Editing a nanobody against a Staphylococcus aureus DUF3895 protein

The target is a DUF3895 domain-containing protein from Staphylococcus aureus, possibly just one domain of it: KPVSIEKNISYQFLSFVEQEFIFQFIQNVNSVSVRQLCEFMIKEVGSLDKRYLTGKPHIYVHVCSYLDFLVTQGKLSYIENLDYIDRIYYIESDIS

The starting nanobody, numbered sequentially along its chain, is: EVQLVESGGGLVQAGGSLRLSCVASGITIDTQVLAWYRQPPGNERDWVATIVGDLTAYADSVKGRFTVSRDNAKNTLYLQMNSLEPEDTATYYCWDLLRKIWGQGTLVTVSS

Predicted complex (target, then binder):
């Protein structure tokens, strides 16, 4: 069953440096796997390395929240993995 | 061709200070995600600090002692290391995360 998400801006739990890192990262790729991005954040910007029993990082939901915000601004779209293990976002041009 | 060249390493006594430099060529650093890593002798490479725009993040072991900065006019990233401890002994590397480019490293030895 899908996790119910309230209309909160959960990306606010990411630090400003984490948010800026995500924004800069997507400027340099055509697509991004959220699980892979989380691993880069843990390794490279010191993001919290806490995980569910499945191995999914706790920051995953916050990163999805920030990327979803960027989708509402026309910067991204996404294709969800069929088994809900990972999301992949595609990078839109800054004109759209 | 993009290159990162570290310098400023050397031998220093515990409690001392050093400033490392990483000079970039082939890119401008004002828009880059750059990091410092260190590799203690016989160990794996450890993250030290990252700079993204004007924002910085640090490993807990170096917070309050190390400061990363950049000088865009000199196309140079700095790591100011204060209150050095023997455990800080390592080869320090500059890292361009998005281009996956390492510098050659500069050795820092902190003696007791």
């Amino acid at each position: 069953k899908p996790v119910s998400i309230e209309k909160n801006i959960s990306y606010q739990f990411l630090s400003f440096v984490e948010q800026e890192f995500i924004f800069q990262f997507i400027q340099n790729v055509n697509s991004v796997s959220v699980r892979q991005l989380c691993e880069f954040m843990i390794k490279e910007v010191g993001s919290l390395d806490k995980r569910y029993l499945t191995g999914k990082p706790h920051i995953y939901v916050h990163v999805c929240s920030y990327l979803d915000f960027l989708v509402t601004q026309g910067k991204l779209s996404y294709i969800e993995n069929l088994d809900y293990i990972d999301r992949i976002y595609y990078i839109e041009s800054d004109i759209s | 061709e993009v290159q990162l060249v570290e310098s400023g390493g050397g031998l220093v006594q515990a409690g001392g200070s050093l400033r490392l430099s990483c000079v970039a060529s082939g890119i401008t650093i004002d828009t880059q995600v750059l990091a410092w890593y260190r590799q203690p002798p016989g160990n794996e490479r450890d993250w030290v600090a990252t700079i993204v725009g004007d924002l910085t993040a640090y490993a807990d072991s170096v917070k309050g002692r190390f400061t990363v900065s950049r000088d865009n006019a000199k196309n140079t990233l700095y790591l100011q290391m204060n209150s050095l401890e023997p455990e800080d002994t390592a080869t320090y590397y500059c890292w361009d995360l998005l281009r996956k480019i390492w510098g050659q490293g500069t050795l820092v030895t902190v003696s007791s």

All the structures and outcomes described here are model predictions, and none has been checked by experiment.

The first round makes the edit Leu98→Tyr in the nanobody's CDR3 loop, and the variant scores below the starting sequence. Leu98 rests against the target's Phe25 and Asn28, whereas the tyrosine version cannot be placed on the target with confidence. A rigid ring may fit this spot less easily than leucine does. The starting design remains the parent sequence, the best so far and the base for the next edit.

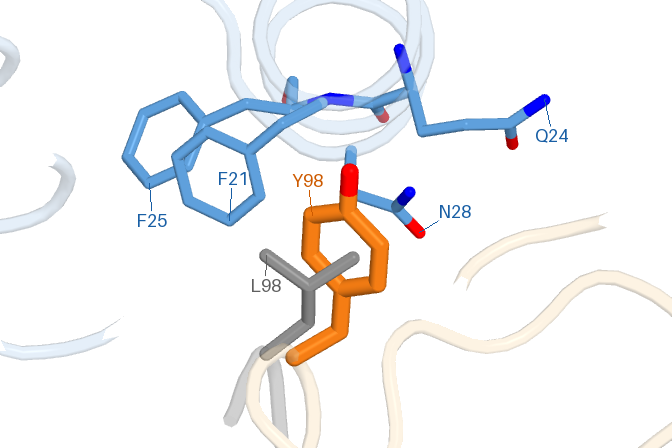
Leu98→Tyr laid onto the earlier pose, with the old side chain in gray, the new one in orange, and the target's Phe21, Gln24, Phe25 and Asn28 in blue. Each close-up shows one of several predicted models, with close polar atoms joined by dashes; only those that persist from model to model count as bonds in the text.

Next comes Gly53→Asn in CDR2, which scores above the parent sequence. Glycine has no side chain and makes no consistent contact, while asparagine forms a hydrogen bond to the target's Glu20. An amide is a natural donor for a carboxylate, so the new bond plausibly explains the gain. Asn53 is carried forward.

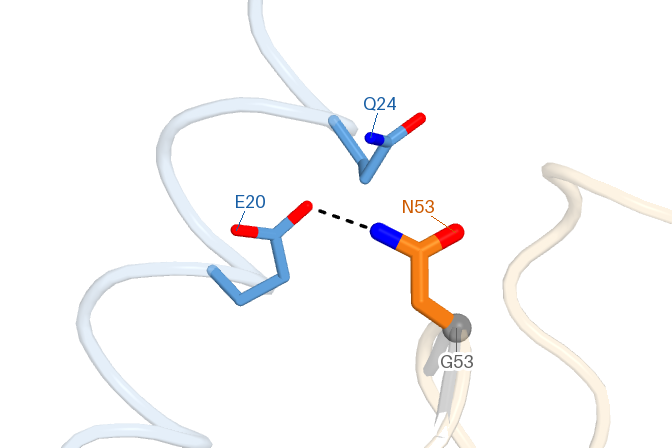
Gly53→Asn beside the target's Glu20 and Gln24.

With Leu97→Tyr in CDR3, the design scores far below the parent sequence. Leu97 lies against the target's Phe21, Phe25 and Glu44, and with tyrosine there is no reliable model of the complex. One possible reason is that tyrosine pushes a hydroxyl into a largely oily site, where it would give up water without finding a good partner. Leucine stays.

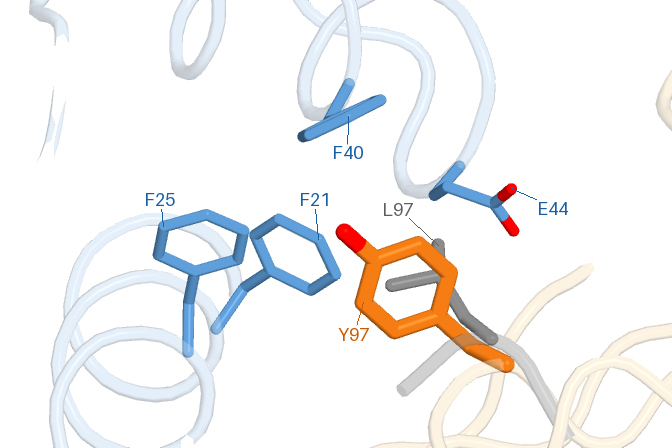
Leu97→Tyr among the target's Phe21, Phe25, Phe40 and Glu44.

Val33→Ile, in CDR1, scores above the parent sequence. Valine touches the target's Phe21, and isoleucine keeps that contact while also reaching Gln24. Both are nonpolar and branch at the beta carbon, right next to the backbone, so the extra carbon probably fills spare room without disturbing the existing fit. Ile33 joins the parent sequence.

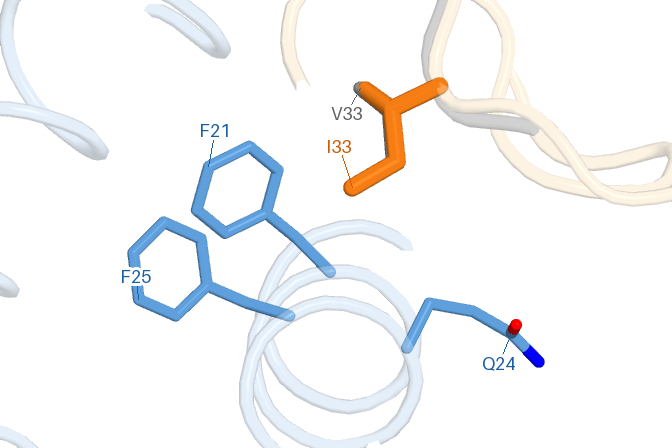
Val33→Ile next to the target's Phe21, Gln24 and Phe25.

The following round tries Ile33→Asn, and the result scores far below the parent sequence. Where isoleucine sits snugly against the target's Phe21 and Gln24, asparagine leaves the nanobody's placement uncertain. A polar amide is likely a poor substitute for hydrocarbon against a phenylalanine ring, and the edit is dropped.

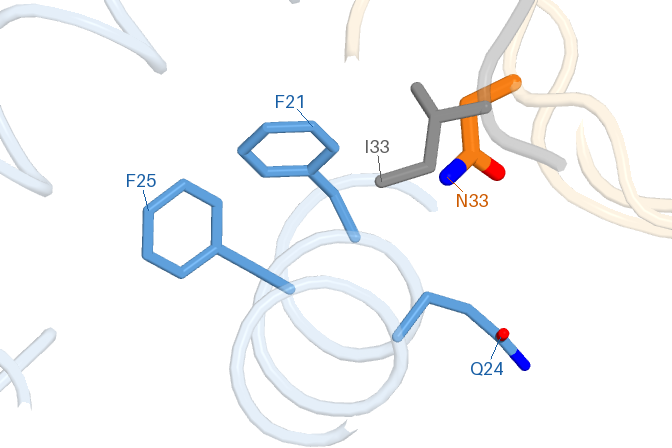
Ile33→Asn with the target's Phe21, Gln24 and Phe25.

Thr50→His in CDR2 scores far below the parent sequence. Thr50 hydrogen bonds to the backbone of the target's Glu44 and leans on Val45, a double role that suits a residue with both a hydroxyl and a methyl group. The histidine variant finds no convincing position, perhaps because its ring is too large for such a close approach to the target's main chain. Threonine is retained.

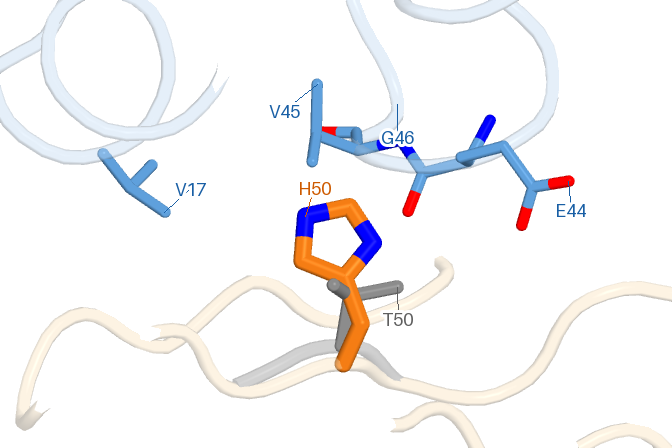
Thr50→His laid onto the earlier pose, near the target's Val17, Glu44, Val45 and Gly46.

Back in CDR3, Leu97→Phe scores above the parent sequence. Phenylalanine keeps leucine's contacts with the target's Phe21, Phe25 and Glu44 and extends to Phe40, although the nanobody's neighboring Leu98 loses touch with Phe25. A nonpolar ring seems well matched to this aromatic cluster. Since tyrosine differs from phenylalanine only by a hydroxyl, that group now looks like the source of the earlier trouble here. Phe97 is carried forward.

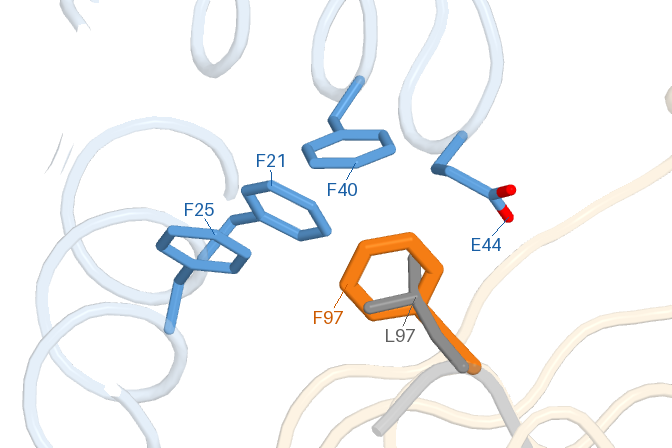
Leu97→Phe among the target's Phe21, Phe25, Phe40 and Glu44.

Gln32→Arg in CDR1 scores about level with the parent sequence. Both side chains lie against the target's Gln24, and arginine gains no salt bridge or hydrogen bond. Its positive charge appears to offer little at this spot, so Gln32 stays.

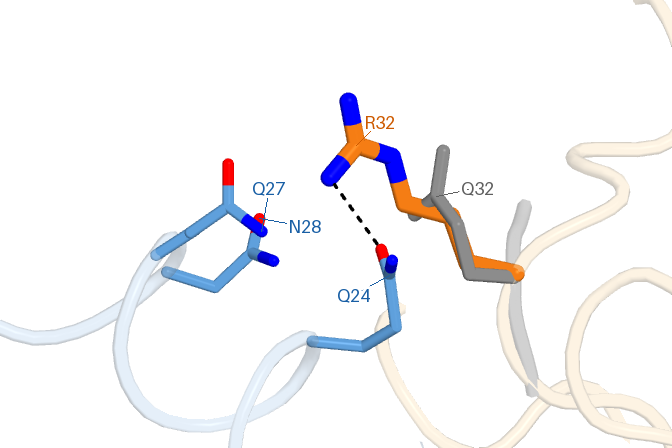
Gln32→Arg near the target's Gln24, Gln27 and Asn28.

After the CDR3 edit Trp95→Tyr, the design scores below the parent sequence. Tryptophan hydrogen bonds to the target's Glu44, while tyrosine only grazes that residue. Both can donate a hydrogen bond, but tryptophan's ring NH and tyrosine's hydroxyl sit at different distances and angles from the backbone, and apparently only the former lines up. Trp95 is kept.

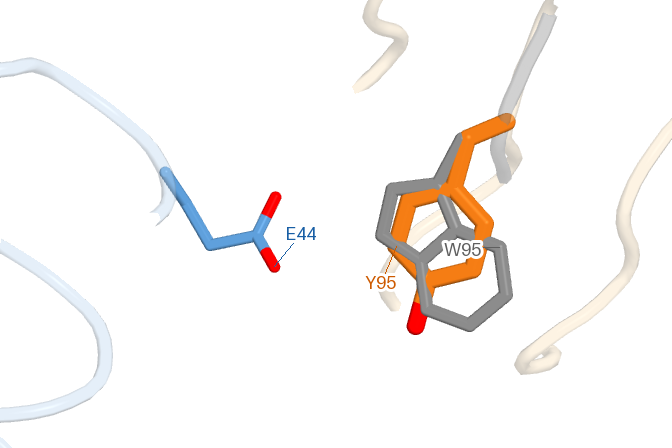
Trp95→Tyr beside the target's Glu44.

Another CDR2 round tests Thr50→Ile, which scores far below the parent sequence. Threonine's bond to the target's Glu44 backbone and its contact with Val45 give way to a complex that cannot be modelled confidently. Isoleucine shares threonine's branching but is larger and has no hydroxyl, so the lost bond, the added bulk or both could be responsible. The edit is discarded.

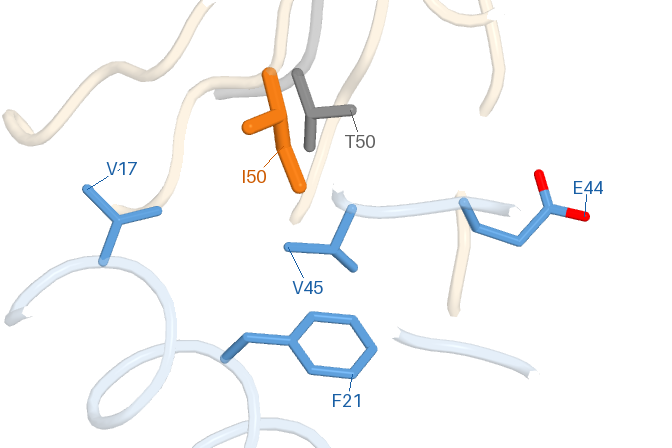
Thr50→Ile with the target's Val17, Phe21, Glu44 and Val45.

Ile33→Phe in CDR1 scores far below the parent sequence. Isoleucine fits against the target's Phe21 and Gln24, but the phenylalanine variant has no dependable placement. The ring that helps at nanobody position 97 is probably too big here, even though both positions face the same Phe21. Ile33 remains.

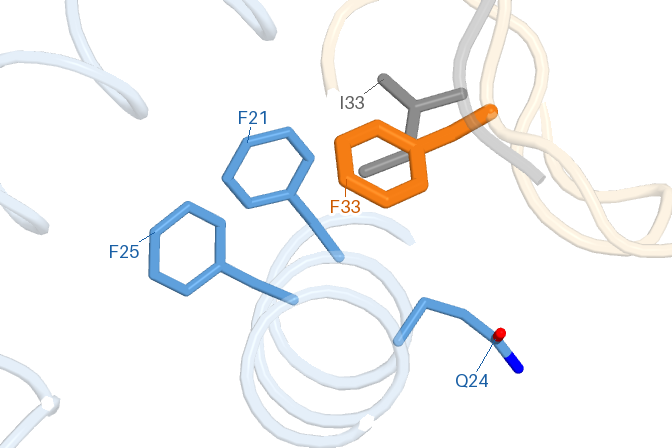
Ile33→Phe next to the target's Phe21, Gln24 and Phe25.

At the same position, Ile33→Leu scores below the parent sequence. Leucine still touches the target's Phe21 and Gln24, so the contacts alone do not explain the drop. The two residues have identical atoms, but leucine branches one carbon farther out, which suggests that shape matters as well as oiliness. The parent sequence is unchanged.

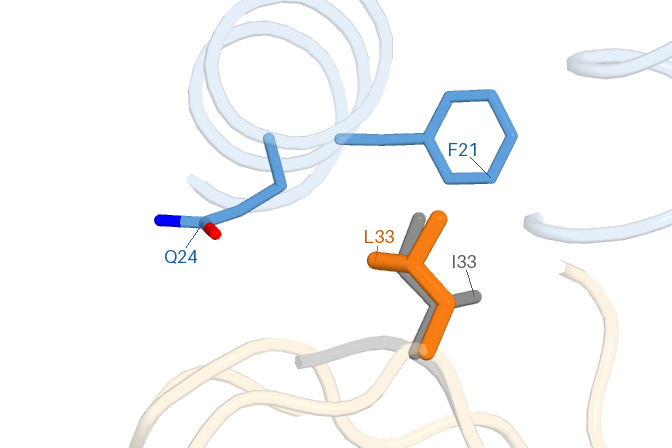
Ile33→Leu against the target's Phe21 and Gln24.

The reverse swap in CDR2, Leu55→Ile, also scores below the parent sequence. Either residue covers the target's Phe16, Val17 and Glu20, leaving no missing contact to blame. Branching next to the backbone may suit this part of the loop less well, so the better isomer seems to depend on the site. Leu55 stays.

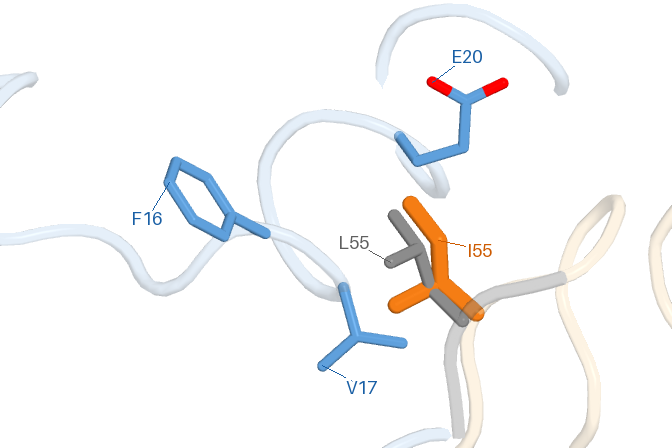
Leu55→Ile by the target's Phe16, Val17 and Glu20.

The variant with Leu98→Gly in CDR3 scores below the parent sequence. By now Leu98 rests only on the target's Asn28, and glycine holds no lasting contact at all. Removing the side chain gives up that packing and may loosen the loop. With tyrosine also falling short, a medium-sized side chain looks the better fit, and leucine is retained.

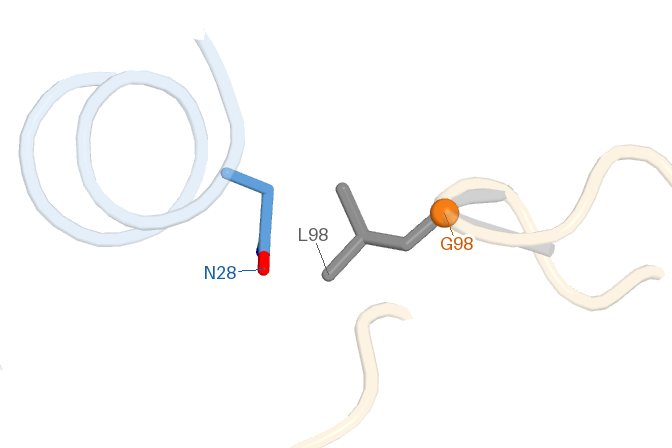
Leu98→Gly beside the target's Asn28.

Returning to CDR1, Ile33→Thr scores far below the parent sequence. In place of isoleucine's contacts with the target's Phe21 and Gln24, the prediction offers no trustworthy arrangement of the two proteins. Threonine has nearly the shape of the original valine, with a hydroxyl in place of a methyl, so polarity is the likely problem. Taken together, the variants suggest that this position needs a side chain that is nonpolar, compact and beta-branched. Isoleucine stays.

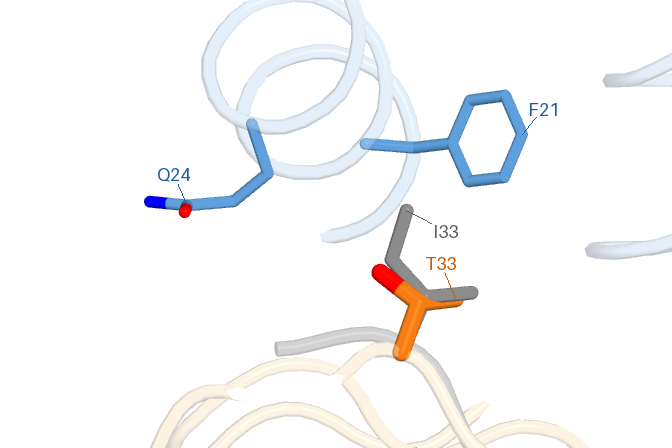
Ile33→Thr laid onto the earlier pose, with the target's Phe21 and Gln24.

Phe97→Asn in CDR3 scores far below the parent sequence. Asparagine still touches the target's Glu44 and even hydrogen bonds to it, but gives up the contacts with Phe21, Phe25 and Phe40. Elsewhere, the nanobody's Ile33 picks up the target's Phe25, while its Tyr37 loses a hydrogen bond to Glu44 and its Val52 loses contact with Val17. The new bond seems a poor trade for leaving the aromatic cluster uncovered and unsettling other parts of the interface. Phe97 is kept.

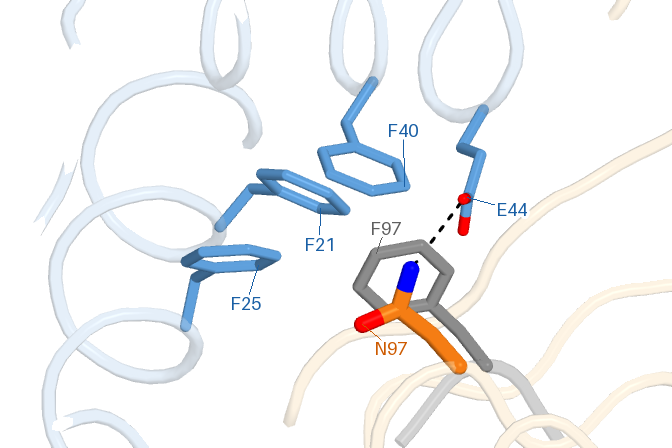
Phe97→Asn among the target's Phe21, Phe25, Phe40 and Glu44.

In CDR2, Val52→His scores far below the parent sequence. Valine nestles among the target's Val17, Glu20, Phe21 and Gln24, along one face of a helix, and the histidine variant cannot be positioned reliably. A larger, more polar ring probably has trouble fitting into such an enclosed spot. The edit is not adopted.

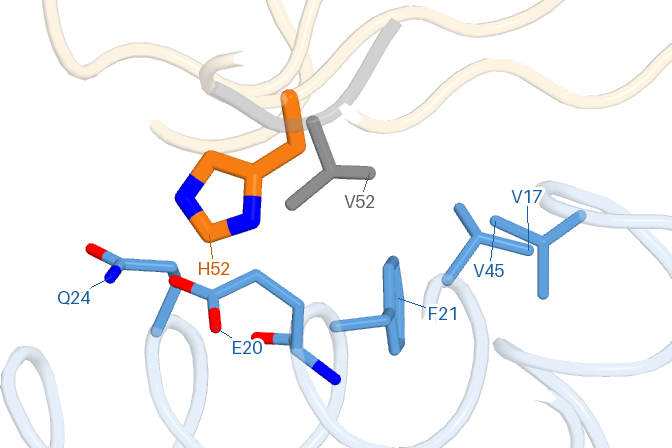
Val52→His laid onto the earlier pose, near the target's Val17, Glu20, Phe21, Gln24 and Val45.

With Thr50→Lys, also in CDR2, the design scores far below the parent sequence. Lysine might seem a good partner for the target's Glu44, but threonine bonds to that residue's backbone while touching Val45, and the lysine version yields no credible complex. Histidine, isoleucine and lysine are all larger than threonine and all lack its hydroxyl, so the site probably needs small size, that hydroxyl or both. Thr50 remains.

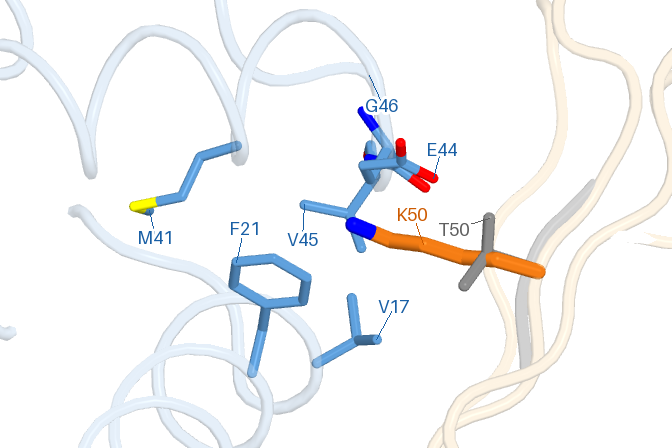
Thr50→Lys laid onto the earlier pose, with the target's Val17, Phe21, Met41, Glu44, Val45 and Gly46.

Thr56→Met in CDR2 scores much the same as the parent sequence. Threonine and methionine each only brush the target's Val17, so the side chain likely points mostly away from the interface. Threonine is left in place.

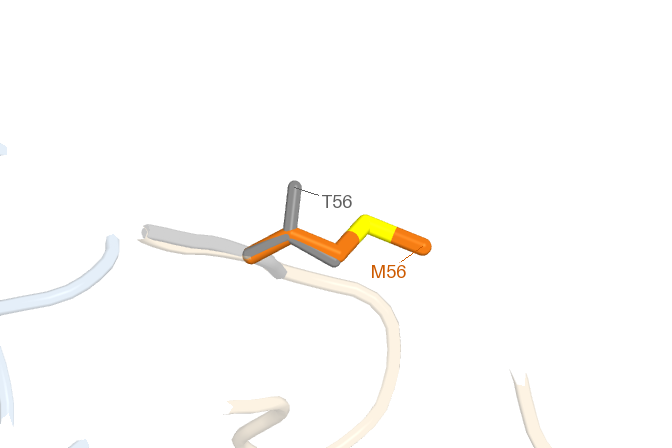
Thr56→Met, with no target residue close enough to be drawn.

The best design overall carries Val33→Ile/Gly53→Asn/Leu97→Phe. It scores far above the starting nanobody, though its predicted interface is only moderately confident.

Its sequence is: EVQLVESGGGLVQAGGSLRLSCVASGITIDTQILAWYRQPPGNERDWVATIVNDLTAYADSVKGRFTVSRDNAKNTLYLQMNSLEPEDTATYYCWDFLRKIWGQGTLVTVSS

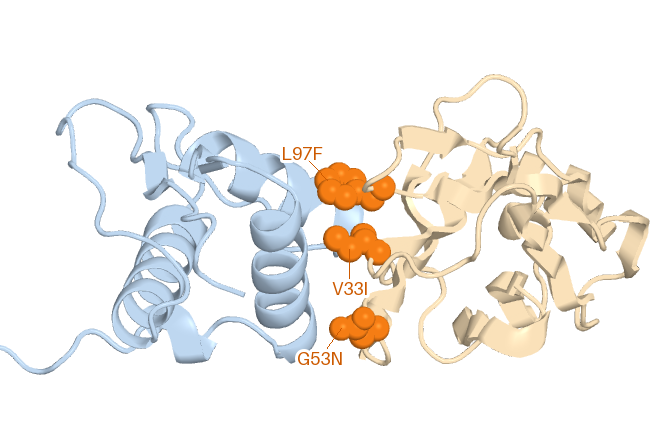
The whole final complex, with the target in pale blue, the nanobody in pale orange, and the side chains that differ from the start as orange spheres.

Against this target, the predictions favor closely fitted nonpolar side chains over the helical surface around Phe21. On the nanobody, that means phenylalanine at 97 for the target's Phe21, Phe25 and Phe40, isoleucine at 33 for Phe21 and Gln24, and a compact valine at 52 between Val17 and Gln24. Leucines at 55 and 98 cover the ends of the patch, near the target's Phe16 and Asn28.

The predictions also favor precisely placed hydrogen bonds. The nanobody's Asn53 pairs with the target's Glu20, and its Trp95 and Thr50 engage Glu44, the latter through the target's backbone. The nanobody's framework residues Tyr37 and Trp47, never edited here, add bonds to the target's Lys43 and Glu44. Nanobody positions 32 and 56 appear more forgiving, each on the evidence of a single edit. The things to avoid are polar groups at 33 and 97, rings at 33 and 52, larger replacements for Thr50, and the assumption that a similar residue, such as leucine for isoleucine or tyrosine for tryptophan, will fit equally well.